User: The target is a cytosolic fatty-acid binding protein domain from Bagridae, and the binder is an 83-residue minibinder.

Target: MDAFIGTWKIIKKVNLDEYLKAIGIDEVSNDVKLTETVSKEGDYVVWKIMNSHHARDMNFILDKVFYDGTLQGRQCFSTINLNGNQLVQVRKWGRNESTIIREVKGNNMIMTLKFGDVEAQRIYEKV

Starting binder: SVVADSFDIALQVMDLLDEYNAGKLTPEQFFQKVKDILDDYVANGKPREDIRTVGEFVLRMLRQVAPAVADMLEVWLKKLFGQ

Predicted starting complex, target first:
Amino acid sequence: MDAFIGTWKIIKKVNLDEYLKAIGIDEVSNDVKLTETVSKEGDYVVWKIMNSHHARDMNFILDKVFYDGTLQGRQCFSTINLNGNQLVQVRKWGRNESTIIREVKGNNMIMTLKFGDVEAQRIYEKV
Amino acid sequence: SVVADSFDIALQVMDLLDEYNAGKLTPEQFFQKVKDILDDYVANGKPREDIRTVGEFVLRMLRQVAPAVADMLEVWLKKLFGQ
Repeated sequence: MDAFIGTWKIIKKVNLDEYLKAIGIDEVSNDVKLTETVSKEGDYVVWKIMNSHHARDMNFILDKVFYDGTLQGRQCFSTINLNGNQLVQVRKWGRNESTIIREVKGNNMIMTLKFGDVEAQRIYEKV
Repeated sequence: SVVADSFDIALQVMDLLDEYNAGKLTPEQFFQKVKDILDDYVANGKPREDIRTVGEFVLRMLRQVAPAVADMLEVWLKKLFGQ
């Protein structure tokens, strides 16, 4: 968990438009400045997600379900598990499920986003 | 599992939240329906730690989407666990 603590800025996207379309985002805004800040408060992980227009948080305890905000009006719930050096997030809305895997490799965080047969990546650099 | 139970209860609470946001439920009516869902969960003989986990999840979710209902639920949960 400690490897994820800090501030991360997005530097690369791979196939992200296809992932967004697959999960039902009808208007693809080019989200060009994505920053994520990760800290801990006791057992809680505080994961802040910011772009030029919006900010949202994930506040969670590993292995426990938490409310993960809305996806164009659809309510989302998640678990996040630490598996070795990977944080594995399962995100659900209604009967849909996406898997989001985060791993720190050197000064980069690699986020892999999976839904159905679609796989995308966001690559971050530590600030 | 407590995770599967949490997801199932989340779906039920979200249906109630939709009614609440549409003005079909007062805060008190929403609270009572959430309490009924949790009472049913308790009545099914679930481990006390699982009941706490589910209750705390619902409370934290409601803190974000229906704070007035969360206040009422917090009072009830404290009584349930002897505070």

Where do they meet?

Advisor: Binder helices 1 and 3 lie against a patch of target strands and an adjoining loop. The target offers hydrophobic V65, F66 and F77, along with Y44, Y67, Q75, T79 and K92. All structures and binding changes here come from computed predictions, not measurements. Each step is compared with the parent, the best design so far.

User: What does F57L do to the strength of the complex?

Advisor: Nothing notable is predicted, so the parent stays. On helix 3, leucine reaches the same target residues as phenylalanine: V65, F66 and F77. Binder F7 also picks up target S78, and binder L17 picks up target Q75, without evident benefit.

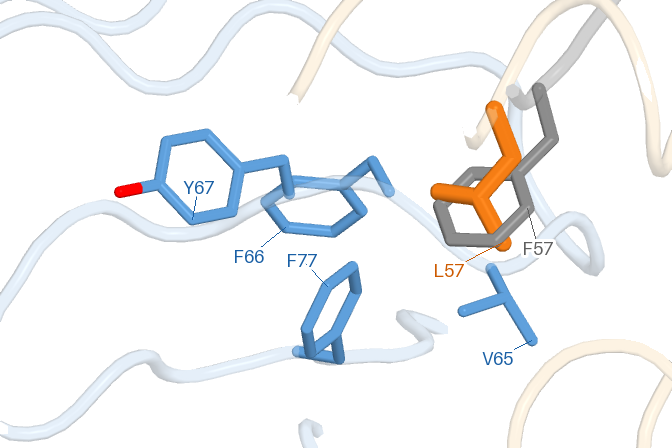
F57L beside target V65, F66, Y67 and F77, with the old side chain gray, the new one orange and target residues blue. In every panel, a dashed line is a polar contact in that particular model; the text follows the consensus of the predictions, so the two can differ.

User: What is the expected binding outcome of F7Y?

Advisor: Probably unchanged binding, and the edit is not kept. F7, on helix 1, rests against target V65, F77, T79 and K92. Tyrosine retains all but T79, so its ring seems to do much the same job.

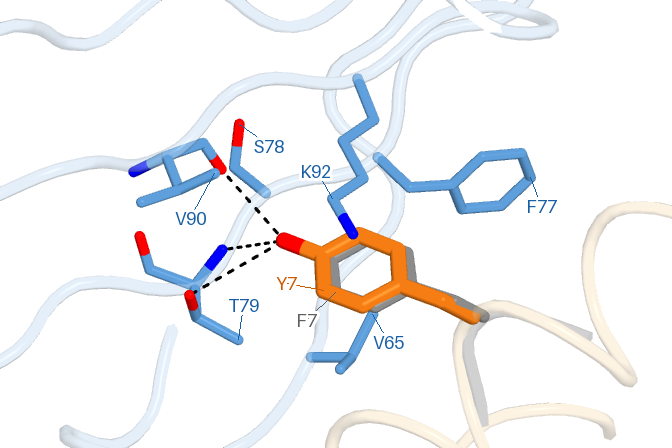
F7Y among target V65, F77, T79 and K92.

User: Judge the R60D variant: does binding to the target drop?

Advisor: Yes, predicted binding drops. R60, on helix 3, lies against target Y44 and hydrogen-bonds to it, whereas the aspartate variant cannot be placed reliably. The shorter reach or the negative charge may be responsible.

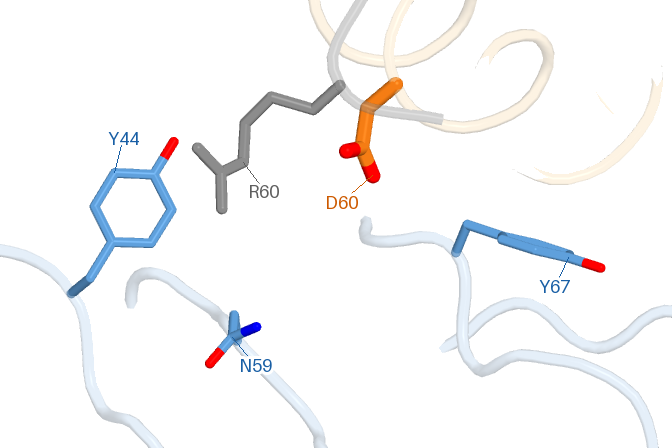
R60D near target Y44, N59 and Y67.

User: How would V3F change the binder's engagement with the target?

Advisor: It greatly weakens engagement in the model. V3, near the start of helix 1, touches target V65. With phenylalanine, no dependable arrangement emerges, perhaps because the ring is too bulky beside the target's loop.

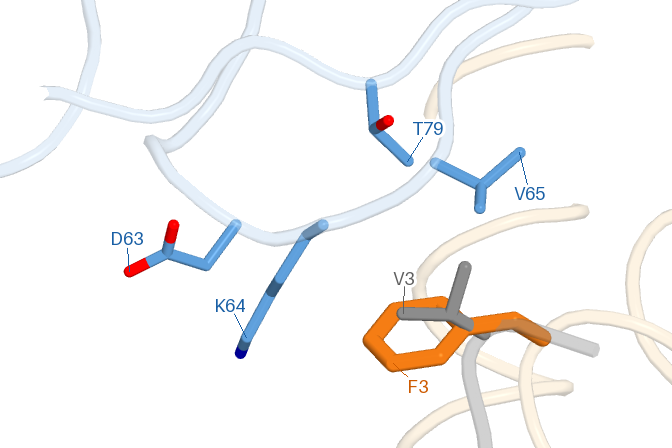
V3F beside target D63, K64, V65 and T79.

User: Does binding get worse or better with F7S?

Advisor: Much worse, most likely. The F7 ring spans target V65, F77, T79 and K92, while the serine variant has no clear bound position. A small polar side chain presumably cannot cover that largely nonpolar surface.

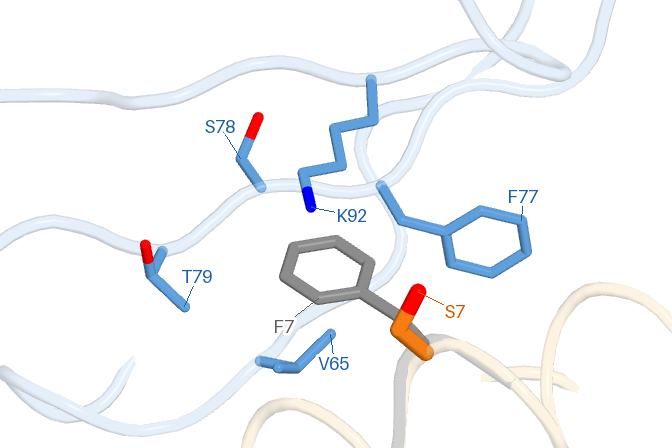
F7S laid onto the parent's pose, with target V65, F77, T79 and K92.

User: What does S6W do to the strength of the complex?

Advisor: It is predicted to weaken it sharply. S6, on helix 1, sits against target V65, and with tryptophan the binder's placement becomes uncertain. There may be too little room for so large a side chain.

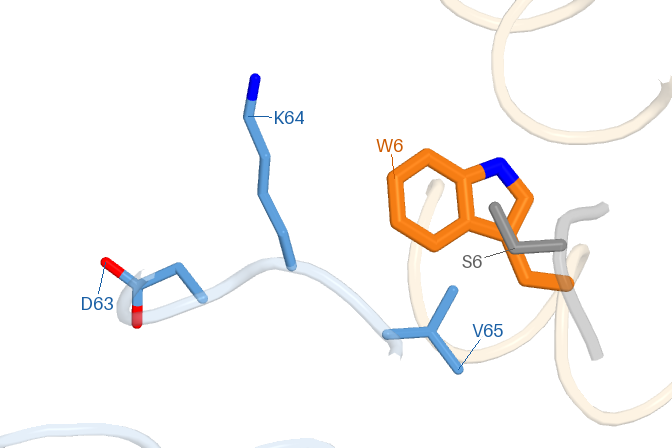
S6W next to target D63, K64 and V65.

User: What is the expected binding outcome of M14H?

Advisor: Probably greatly diminished binding. M14, on helix 1, lies across target Q75 and F77, and the histidine variant gives no trustworthy complex. A rigid, polar ring may suit the edge of that hydrophobic patch poorly.

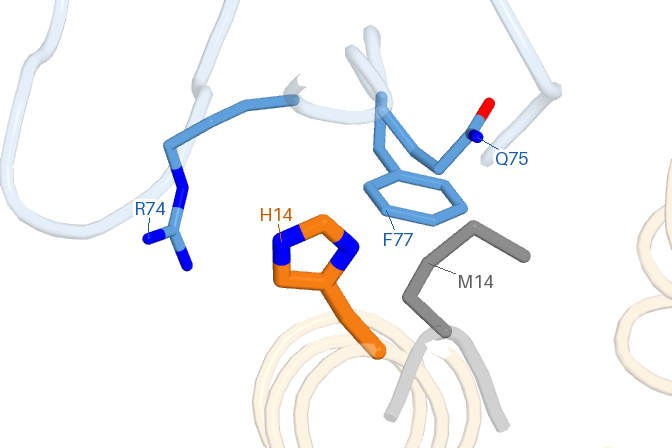
M14H with target R74, Q75 and F77.

User: Judge M61K: does binding drop?

Advisor: Yes, it drops steeply in the prediction. M61, on helix 3, nestles against the rings of target Y67 and F77. Lysine leaves the docking unresolved, plausibly because burying a charge between those rings is costly.

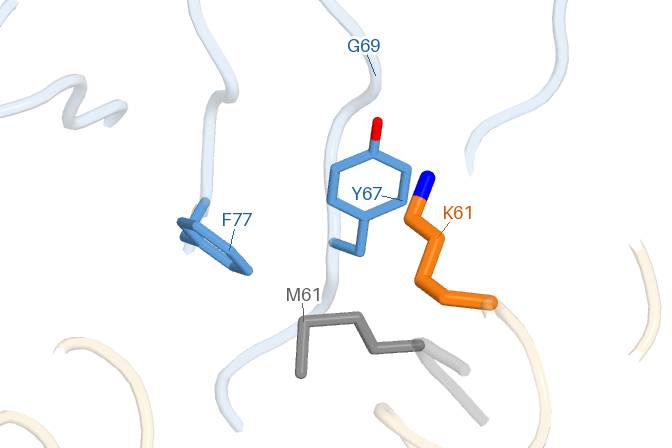
M61K laid onto the parent's pose, with target Y67, G69 and F77.

User: How would S6I change engagement with the target?

Advisor: It is expected to weaken engagement severely. Serine's contact with target V65 gives way to an uncertain placement. Isoleucine would ordinarily suit a valine neighbour, so size or shape seems to matter more here than hydrophobicity.

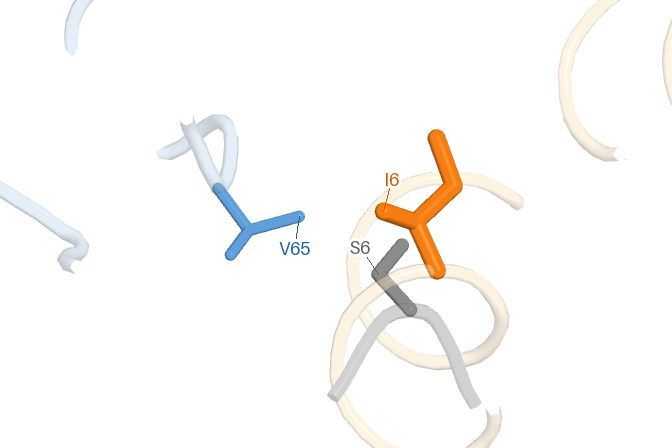
S6I beside target V65.

User: Does binding get worse or better with V3A?

Advisor: Far worse, by prediction, so the starting design remains the parent. Valine reaches target V65, but the alanine variant cannot be positioned with confidence. Together with V3F, this suggests that this parent needs a medium-sized side chain there.

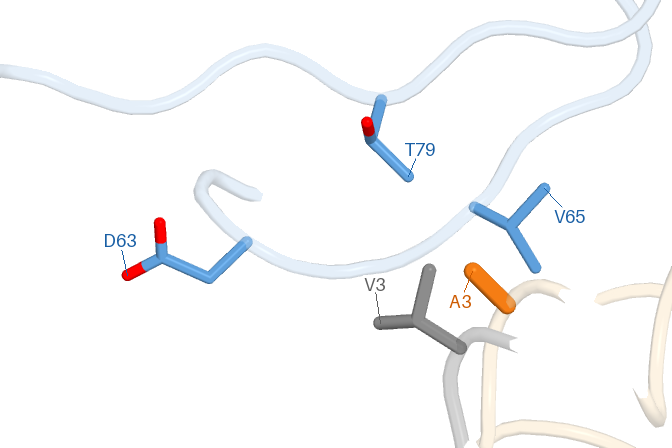
V3A near target D63, V65 and T79.

User: What does A10G do to the strength of the complex?

Advisor: It strengthens it in the model, and this variant becomes the parent. A10, on helix 1, presses on target F77, which glycine only grazes. Binder M14 gains target Y67, while binder V3 loses target V65. Glycine usually destabilizes a helix, but removing the methyl group may let this one settle differently over the target's ring.

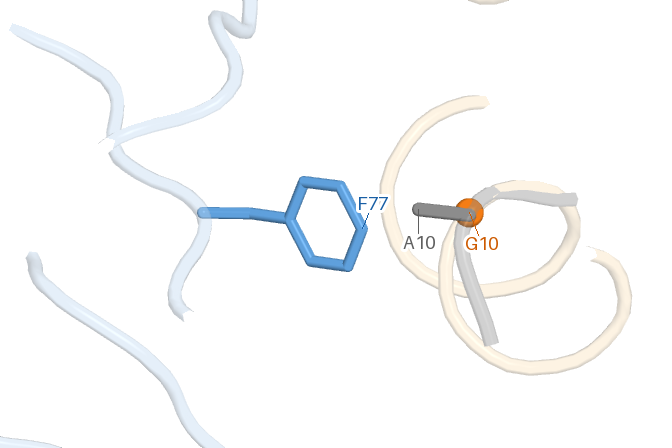
A10G facing target F77.

User: What is the expected binding outcome of R60Q?

Advisor: Probably unchanged binding, so R60 stays. Glutamine trades arginine's contact and hydrogen bond with target Y44 for contact with target Y67 and a hydrogen bond to its backbone. The positive charge thus looks dispensable, and a long hydrogen-bond donor, which aspartate is not, may be enough.

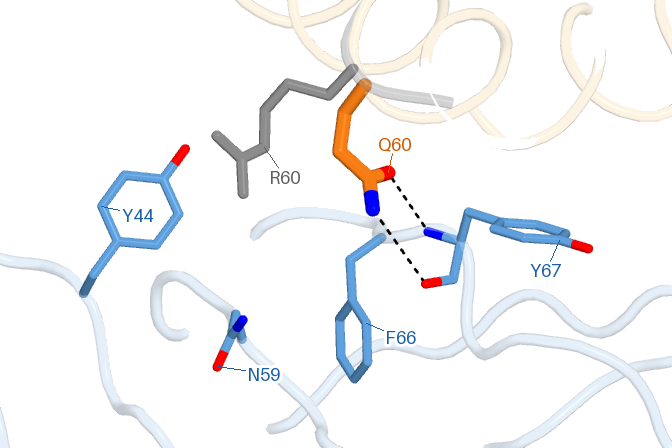
R60Q with target Y44, N59, F66 and Y67.

User: Judge S6Y: does binding drop?

Advisor: Yes, computed binding falls a long way. Where serine fits against target V65, tyrosine yields no reliable complex. That echoes tryptophan and isoleucine, pointing to a tight space.

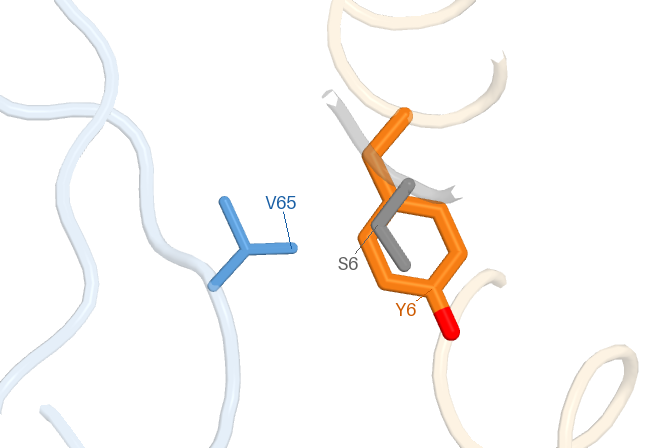
S6Y next to target V65.

User: How would F57L change engagement now that the parent carries G10?

Advisor: It greatly strengthens predicted engagement and is carried forward. Leucine still touches target V65, F66 and F77, and the contact changes lie on helix 1. Binder L11 gains target K92 and W93, and binder M14 exchanges target Y67 for C76. The same edit is neutral alongside A10, so its benefit appears to depend on G10. Perhaps the two smaller residues together let the helices reseat.

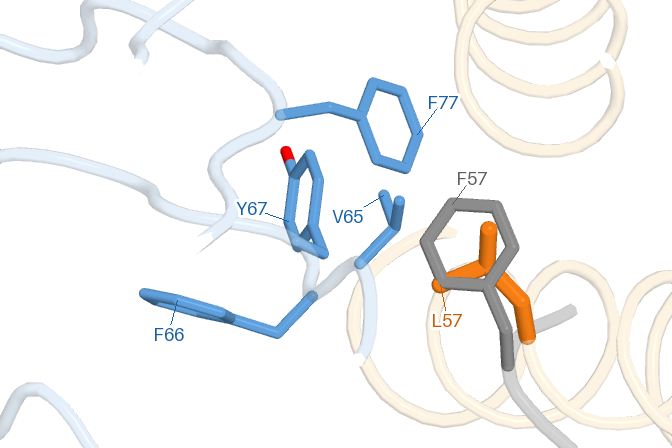
F57L among target V65, F66, Y67 and F77.

User: Does binding get worse or better with M14A?

Advisor: Better, the model predicts, and A14 joins the parent. Methionine touches target Q75, C76 and F77, while alanine keeps only Q75. However, binder L17 and M61 now reach that glutamine too, suggesting that a small side chain lets its neighbours approach.

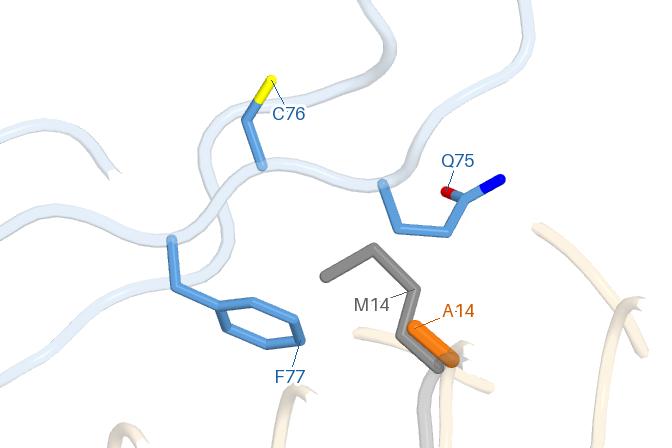
M14A beside target Q75, C76 and F77.

User: What does A14L do to the strength of the complex?

Advisor: It is predicted to weaken it, so A14 stays. Leucine adds target C76 and F77 to alanine's contact with Q75, but binder L11 loses target F77, and binder L17 and M61 lose target Q75. Bulk here seems to gain local contacts at the expense of surrounding ones.

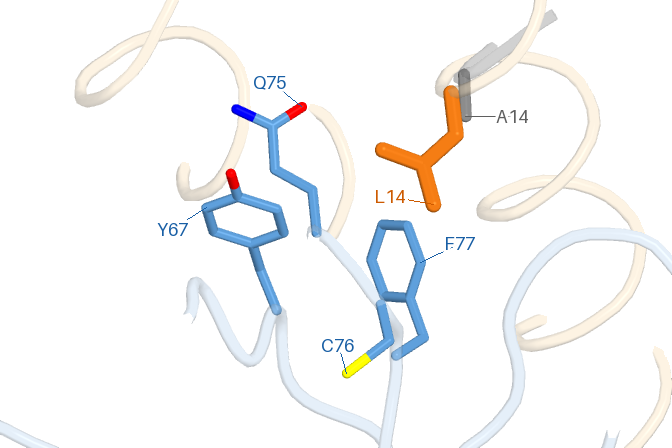
A14L with target Y67, Q75, C76 and F77.

User: What is the expected binding outcome of F7Y on this parent?

Advisor: Probably unchanged binding again, and F7 is retained. Both rings contact target V65, F77, S78, T79 and K92. Tyrosine adds hydrogen bonds to the target's T79 side chain and the backbone of T79 and V90. These may only repay the cost of taking its hydroxyl out of water.

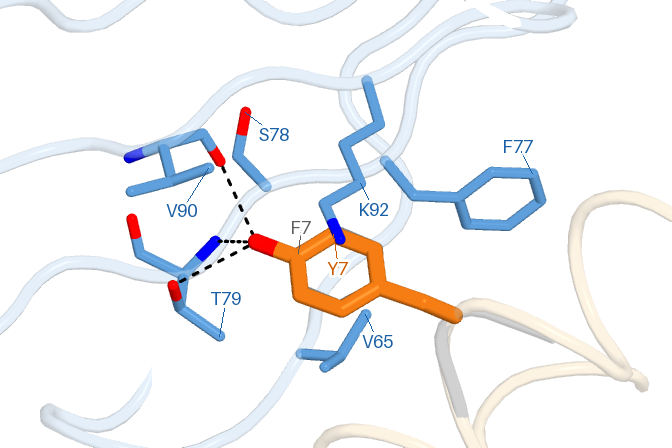
F7Y among target V65, F77, S78, T79, V90 and K92.

User: Judge F7L: does binding drop?

Advisor: Yes, modelled binding drops, and the edit is set aside. Leucine keeps target V65 and K92 but gives up F77, S78 and T79, and binder L11 loses target K92. Hydrophobicity alone seems insufficient without the reach of an aromatic ring.

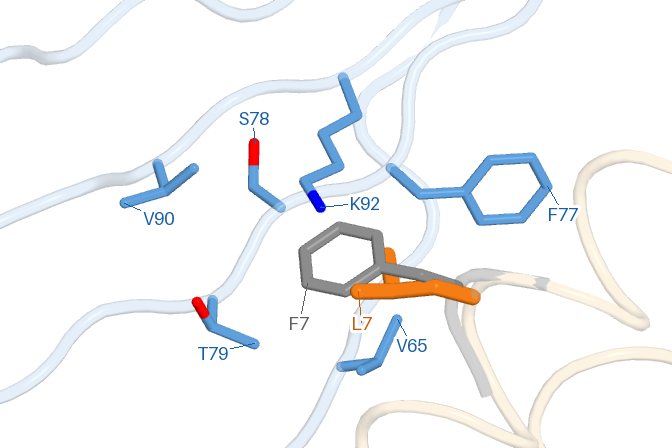
F7L with target V65, F77, S78, T79 and K92.

User: Which design comes out best overall?

Advisor: The one carrying A10G, M14A and F57L. It is predicted to bind far better than the start, and its interface is modelled with confidence.

Final binder: SVVADSFDIGLQVADLLDEYNAGKLTPEQFFQKVKDILDDYVANGKPREDIRTVGELVLRMLRQVAPAVADMLEVWLKKLFGQ

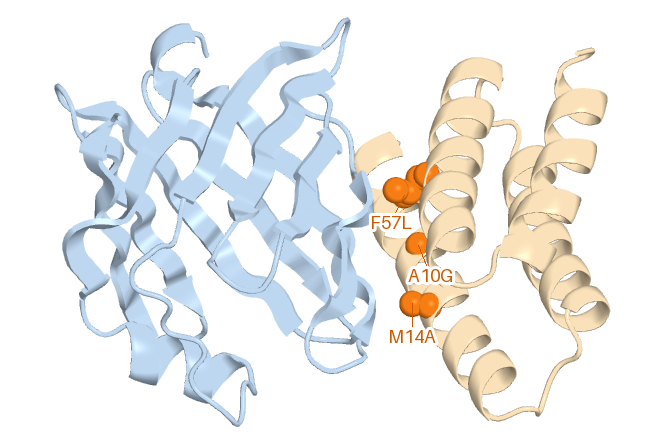
The whole final complex, with the target pale blue, the binder pale orange and the side chains that differ from the start as orange spheres.

User: What does this target want from a binder?

Advisor: The predictions favor close hydrophobic packing around target V65 and F77. Binder position 7 does best with an aromatic ring, phenylalanine or tyrosine, extending toward target T79 and K92. Binder L57 covers target V65, F66 and F77, and binder M61 covers target Y67, Q75 and F77. Around them, binder L11 meets target F77, K92 and W93, binder L17 meets target Q75, and binder Q64 meets target Y67, though none of these three is edited.

They also favor small residues along binder helix 1: serine at 6, glycine at 10 and alanine at 14. Leucine at 57 helps only once G10 is present, so a neutral edit can deserve another look after the interface shifts. At position 60, a long hydrogen-bond donor such as arginine or glutamine serves.

On the binder, the predictions argue against bulk at 6, histidine or leucine at 14, loss of the ring at 7, aspartate at 60 and lysine at 61. Valine remains the safest choice at 3, although its alternatives are tried only on the starting design and it no longer touches the target in the final one.